The target was a bacterial plasmid maintenance system killer protein.

Target sequence: MIRSFEDDDTEKVWDRKFVKGIGPELSKSAYKKLLLIDAATDINDLRIPPGNRLEKLVGDREGQHSIRINDQYRVCFIWKDGGADDVEICDYH

Starting nanobody, numbered sequentially rather than by an antibody scheme: QVQLVESGGGLVQAGGSLRLSCAASGFTYRVWRMEWYRQAPGKEREGVAAISSNGHGTRYADSVKGRFTISRDNAKNTVYLQMNSLKPEDTAVYYCNVNVIDDGDTLYEYWGQGTQVTVSA

The predicted pose of the binder on its target:
Amino acid sequence: MIRSFEDDDTEKVWDRKFVKGIGPELSKSAYKKLLLIDAATDINDLRIPPGNRLEKLVGDREGQHSIRINDQYRVCFIWKDGGADDVEICDYH
Amino acid sequence: QVQLVESGGGLVQAGGSLRLSCAASGFTYRVWRMEWYRQAPGKEREGVAAISSNGHGTRYADSVKGRFTISRDNAKNTVYLQMNSLKPEDTAVYYCNVNVIDDGDTLYEYWGQGTQVTVSA
Repeated sequence: MIRSFEDDDTEKVWDRKFVKGIGPELSKSAYKKLLLIDAATDINDLRIPPGNRLEKLVGDREGQHSIRINDQYRVCFIWKDGGADDVEICDYH
Repeated sequence: QVQLVESGGGLVQAGGSLRLSCAASGFTYRVWRMEWYRQAPGKEREGVAAISSNGHGTRYADSVKGRFTISRDNAKNTVYLQMNSLKPEDTAVYYCNVNVIDDGDTLYEYWGQGTQVTVSA
């Protein structure tokens, strides 16, 4: 389940609110991935569907995991104790 | 064939209680999230409470925390909103919302028709 968000924009997407800079298609796609994260009980649940491309992040985000929204964006989060902390829509290139 | 059937709205005096129900039927795919929204006259629709399909978590608007409780019956795909200590500012049309992801990984969102809750002083 989602326990916390890293930023207000991601929390607003979860609350189905408008966010400047996040268009309707990205907002809907991100929300769907948030639904998957919220429902997960084990990190390996997020390997399905395989298009999620679950991975551990490196560099400035080491210690986080991500699942793919599209070619540009991922949802980044810390997984521990059966839940997700510091959930964030992040630009991944 | 998808149906959302809301019930439990009505007129109640301040300090009173109501229990809303939203029964979801006709779904062939997993229901991922069930929510209550409300819209008061002259205001934008706002989220009130949400519950995940697996029962993991609940989320409440700050204005209703401690007074409202969301729950669900997974066998019936039914969500409930127990509203206690009602205030005139809780007067609104309350809407059920359901999110479903199909086999093609497409998100669908369904809304109920709404049920009126009126809290008199």

Every structure and outcome here was computed by a prediction model, and nothing was measured in the lab.

The first mutation, I101R in CDR3, was computed to be strongly unfavorable. Ile101 had rested against the target's Lys32, and with arginine there the nanobody could not be placed reliably. A positive charge beside that lysine was probably a poor substitute for a compact hydrocarbon. The starting design remained the running best.

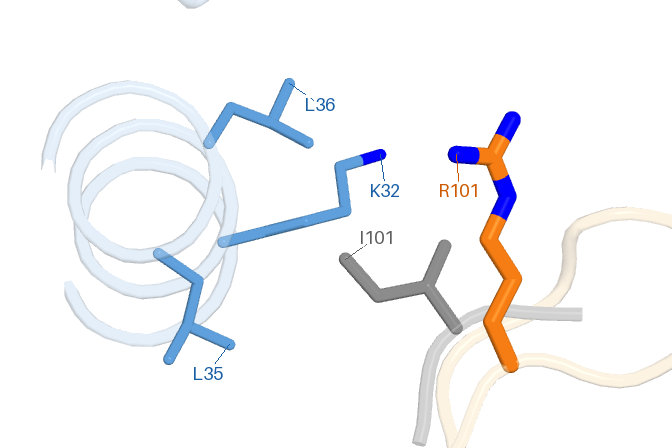
I101R overlaid on the earlier pose, with the old side chain in gray, the new one in orange and the target's Lys32, Leu35 and Leu36 in blue. These views use one predicted model apiece and draw its polar contacts as dashes; the text goes by what most predictions agree on, which may be fewer bonds.

S53G and N54S in CDR2, with L107F in CDR3, came out ahead in the prediction. Phe107 kept leucine's contacts with the target's Lys28, Tyr31 and Lys32 and also reached Leu35, while neither new CDR2 residue held a contact. In CDR1, Val31 settled onto the target's Leu35 and Ala39 as Trp32 let go, and Arg33 hydrogen-bonded to the target's Trp14 backbone. Broader hydrophobic coverage may have helped, though no mutation was isolated. All three were carried forward.

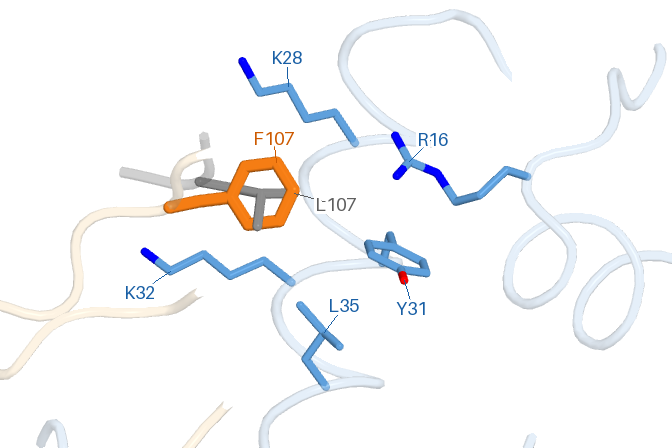
L107F with the target's Arg16, Lys28, Tyr31, Lys32 and Leu35.

V31L in CDR1 came out far behind in the prediction. Val31 had sat against the target's Leu35 and Ala39, whereas the leucine variant gave no dependable complex. Both side chains are hydrophobic, so the likely problem was leucine's extra length or different branching.

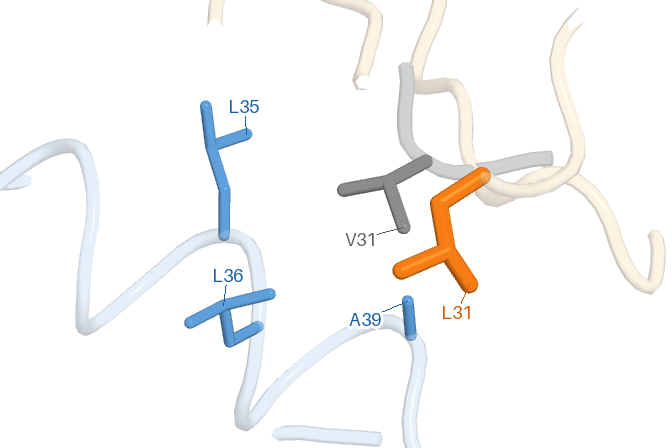
V31L beside the target's Leu35, Leu36 and Ala39.

A variant combining S52Y in CDR2 with D105Y and E109Q in CDR3 was expected to be a weaker binder. Tyr52 met the target's Met1 and hydrogen-bonded to its Asp38, and Tyr105 lay against its Leu36, Ile48 and Pro49. However, the salt bridges from Asp105 to target Lys32 and from Glu109 to target Arg16 disappeared, and the nanobody shifted, with Trp32 replacing Val31 at the interface. The aromatic packing apparently did not repay those losses.

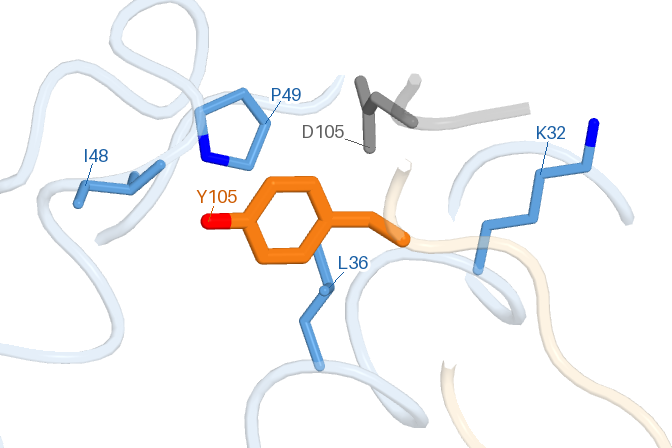
D105Y with the target's Lys32, Leu36, Ile48 and Pro49.

R30G in CDR1, with N99D and F107S in CDR3, was computed to be highly unfavorable. Asp99 turned a hydrogen bond with the target's Arg16 into a salt bridge, but Ser107 retained none of phenylalanine's packing, and the nanobody moved. Position 30 made no lasting contact either way. Removing so much nonpolar surface at 107 was a plausible cause, though the other mutations may have contributed.

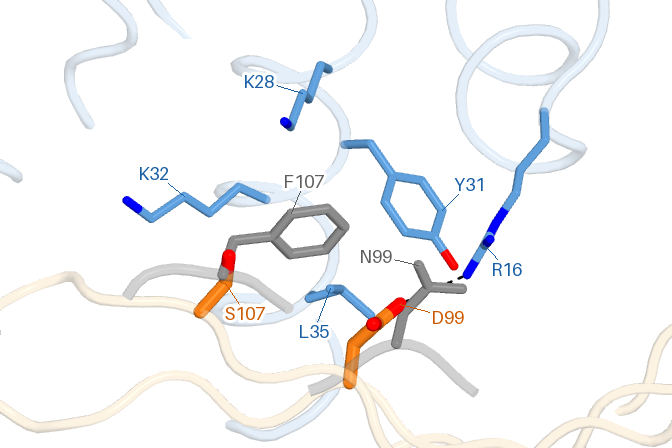
F107S and N99D with the target's Arg16, Lys28, Tyr31, Lys32 and Leu35.

With S54R, N99E and I101L, the nanobody came out far behind in the prediction. Asn99 had contacted the target's Arg16 and Tyr31, and Ile101 its Lys32, Leu35 and Leu36, while Ser54 had no steady partner. Reshaping two closely fitted CDR3 residues may have been disruptive, but the modelled complex was too uncertain to tell.

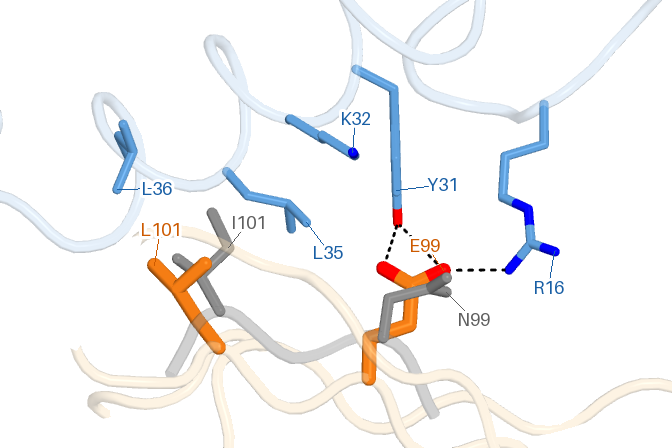
N99E and I101L near the target's Arg16, Tyr31, Lys32, Leu35 and Leu36.

The pair S52N and F107M was computed to be favorable. Ser52 had only grazed the target's Asp38, whereas the longer Asn52 hydrogen-bonded to both its backbone and its side chain. Met107 covered the same target residues as phenylalanine, with a more flexible chain. The new hydrogen bonds offered the most visible explanation, although methionine may also have fitted better. This variant became the running best.

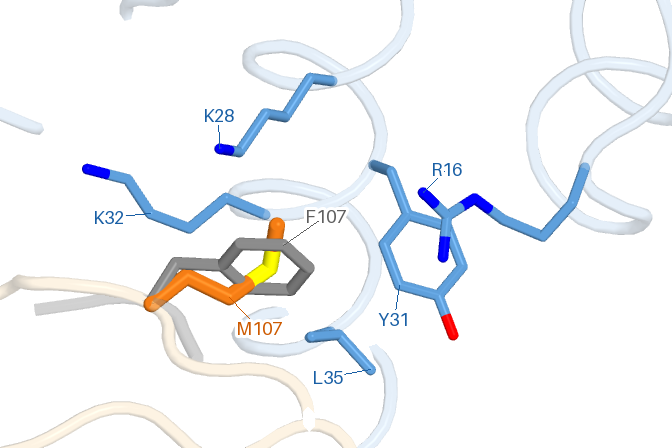
F107M with the target's Arg16, Lys28, Tyr31, Lys32 and Leu35.

R30M alone was expected to give a much weaker binder. Arg30 had merely brushed the target's Leu36, and Met30 made no lasting contact. So small a change in contacts did not explain the size of the effect.

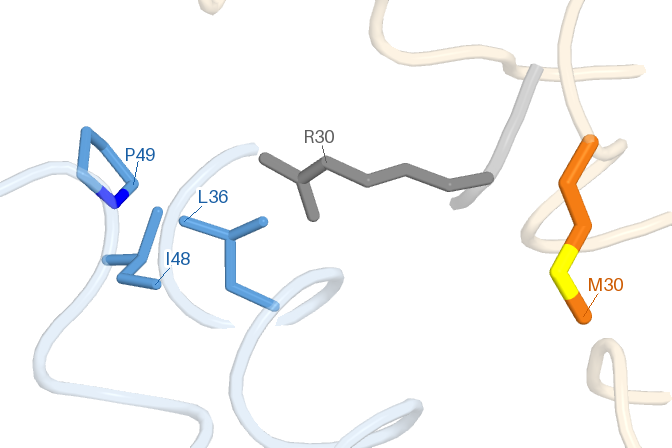
R30M shown with the target's Leu36, Ile48 and Pro49.

I101A came out far behind in the prediction. Isoleucine had spanned the target's Lys32, Leu35 and Leu36, but alanine scarcely reached Leu36. Although the nanobody's Val31 picked up a contact with that leucine, the truncation probably left a hydrophobic patch on the target helix poorly covered.

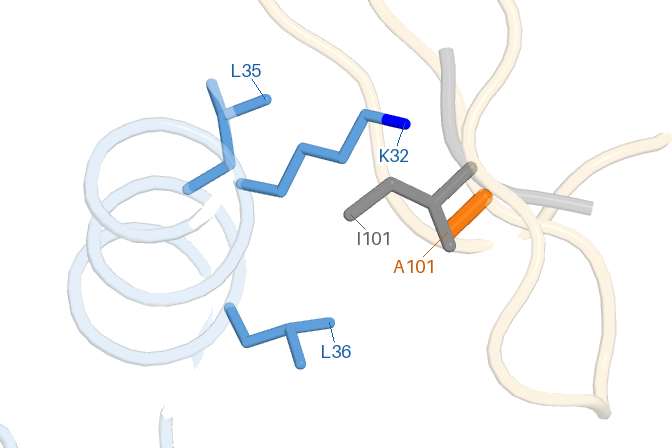
I101A beside the target's Lys32, Leu35 and Leu36.

Together, R30S and D105V were computed to be strongly unfavorable. Val105 preserved aspartate's backbone hydrogen bond to the target's Lys32 and its contact with Pro49, but could not form the salt bridge to the lysine. Ser30 stayed clear of the target. The lost charge pair probably mattered, but replacing Arg30 had already been costly on its own.

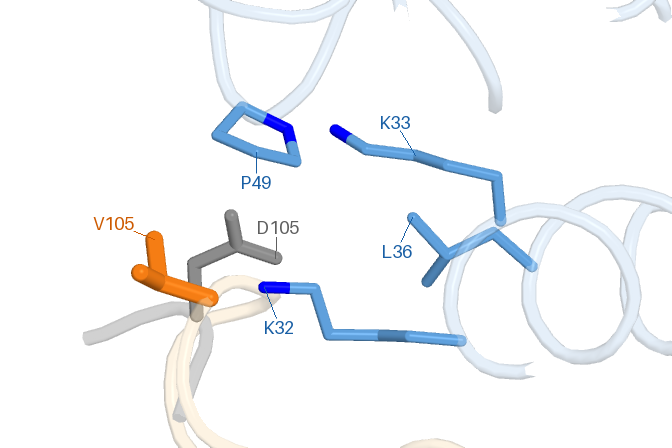
D105V with the target's Lys32, Lys33, Leu36 and Pro49.

D105A by itself came out behind in the prediction. Like valine, alanine kept the backbone hydrogen bond and the contact with the target's Pro49 while giving up the salt bridge to Lys32. New packing by the nanobody's Val31 and Arg59 did not compensate, which suggested that the carboxylate itself was useful.

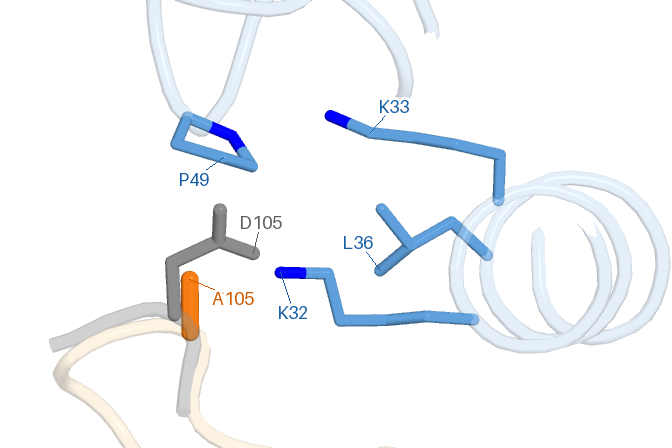
D105A with the target's Lys32, Lys33, Leu36 and Pro49.

The CDR3 variant carrying D105E, M107P and E109N was expected to be a far weaker binder. No trustworthy placement emerged, so the reasons could only be inferred. Proline may have distorted the loop while removing methionine's packing, Asn109 lacked the charge to pair with the target's Arg16, and Glu105 kept its charge on a longer arm.

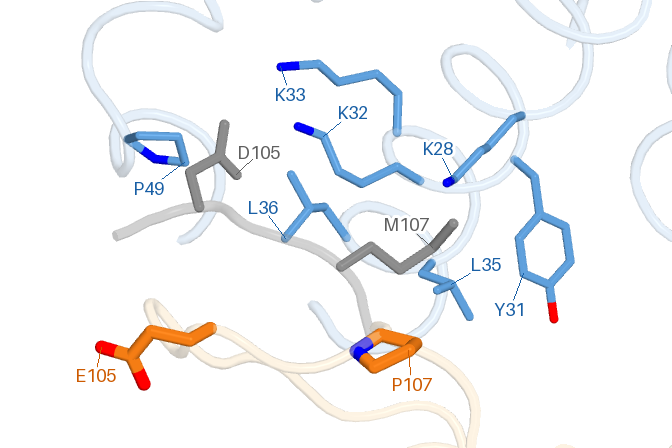
M107P and D105E overlaid on the earlier pose, with target residues including Lys28, Tyr31, Lys32 and Pro49.

N99D with D105W was computed to be highly unfavorable. Asp99 gained a salt bridge to the target's Arg16 and a hydrogen bond to its Tyr31, and Trp105 spread over its Leu36, Ile48 and Pro49. In exchange, the salt bridge to target Lys32 vanished, the nanobody's Glu35 lost its hydrogen bond to Tyr31, and Val31 left target Leu35. The added contacts seemed to displace more valuable ones.

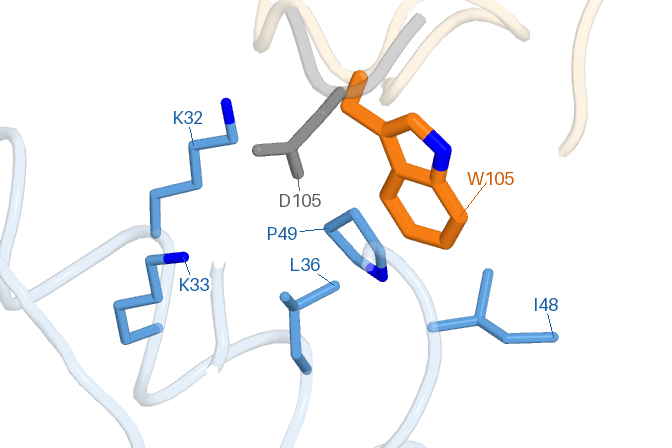
D105W with the target's Lys32, Lys33, Leu36, Ile48 and Pro49.

R30V, N99Y and I101L together came out far behind in the prediction. The complex was too uncertain for new contacts to be read. Tyrosine may have been too bulky where Asn99 met the target's Tyr31, but the loss of Arg30 or of isoleucine's shape at 101 could equally have been responsible.

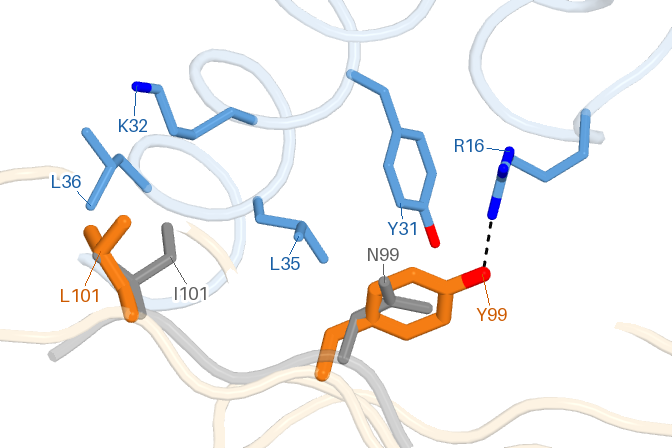
I101L and N99Y near the target's Arg16, Tyr31, Lys32, Leu35 and Leu36.

The single mutation N99L was expected to yield a much weaker binder. Leu99 still lay against the target's Tyr31, and the only contact lost was between Met107 and the target's Leu35. That explained the result only in part. A small polar amide may suit this spot, near the target's Arg16, better than a hydrocarbon of similar size.

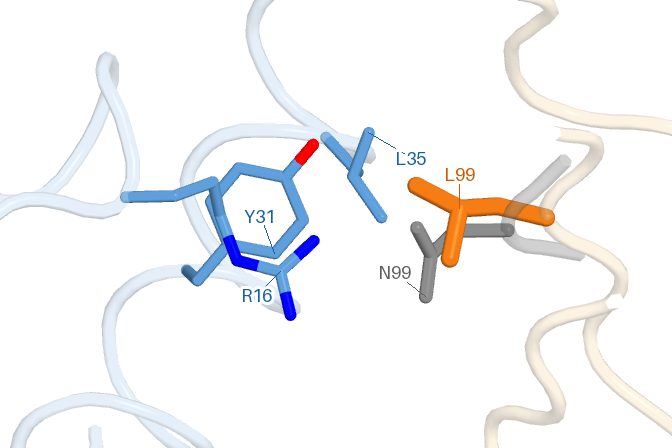
N99L beside the target's Arg16, Tyr31 and Leu35.

G53S, which restored the starting residue in CDR2, came out ahead in the prediction. Ser53 made only glancing contact with the target's Ala39, but neighboring Ser54 now rested on that alanine, and Val31 moved from the target's Leu35 to Leu36. Serine is less flexible than glycine and may have steadied the loop. The mutation was kept in the running best.

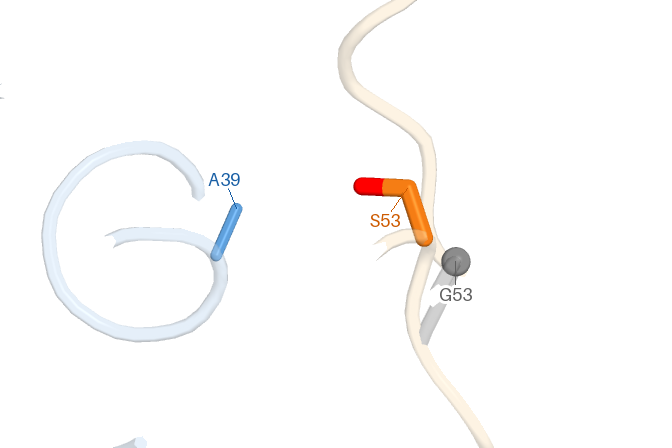
G53S next to the target's Ala39.

The combination of V31I, S54R and M107S was computed to be strongly unfavorable. Ile31 lost valine's contact with the target's Leu36, and Ser107 touched only Lys32 of the patch that methionine had covered. Arg54 hydrogen-bonded to the backbone of target Ala39 and reached Thr41, and the nanobody's Arg33 and Glu35 gained polar contacts. These apparently could not replace the missing hydrophobic packing.

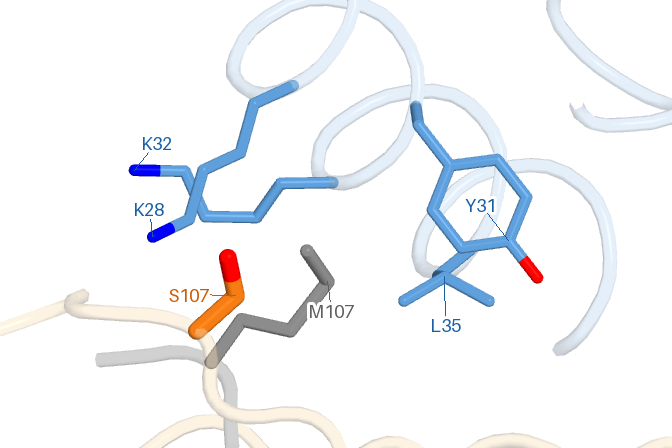
M107S with the target's Lys28, Tyr31, Lys32 and Leu35.

The best design overall was the variant produced by G53S, which differed from the start by S52N, N54S and L107M. It came out far ahead of the starting nanobody in the prediction, with a confidently modelled interface.

Final sequence: QVQLVESGGGLVQAGGSLRLSCAASGFTYRVWRMEWYRQAPGKEREGVAAINSSGHGTRYADSVKGRFTISRDNAKNTVYLQMNSLKPEDTAVYYCNVNVIDDGDTMYEYWGQGTQVTVSA

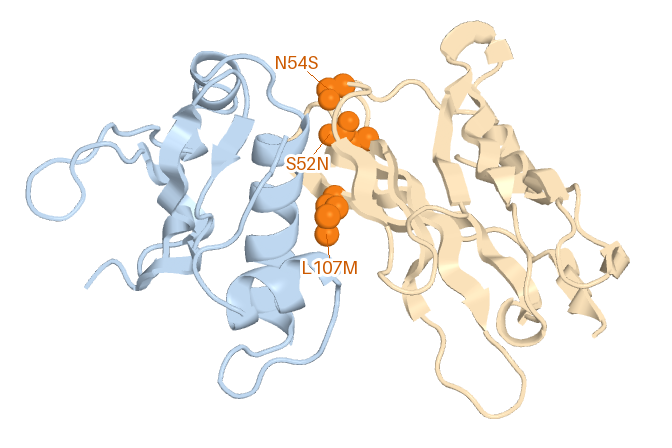
The whole final complex, with the target in pale blue, the nanobody in pale orange and the side chains that differ from the start as orange spheres.

The predictions favored a binder that covered the target's helical surface from Lys28 to Ala39 with closely fitted hydrophobic side chains. In the nanobody, that meant isoleucine at 101, a large nonpolar residue such as methionine or phenylalanine at 107, and valine at 31, with asparagine at 99 beside the target's Tyr31.

Around that core they favored matched polar partners: Asp105 for the target's Lys32, Glu109 for its Arg16 and Asn52 for its Asp38, although positions 52 and 109 were never changed alone. Serine was preferred to glycine at 53, and Arg30 was worth keeping for reasons the contacts did not reveal. The nanobody's Arg33 and Glu35 hydrogen-bonded to target Tyr31, and its Arg59 paired with target Glu11 and Asp15, but no mutation tested them.

The changes to avoid, as computed, were shrinking 101 or 107, putting a positive charge at 101, enlarging 31, making 99 hydrophobic, and trading the salt bridge at 105 for extra aromatic packing.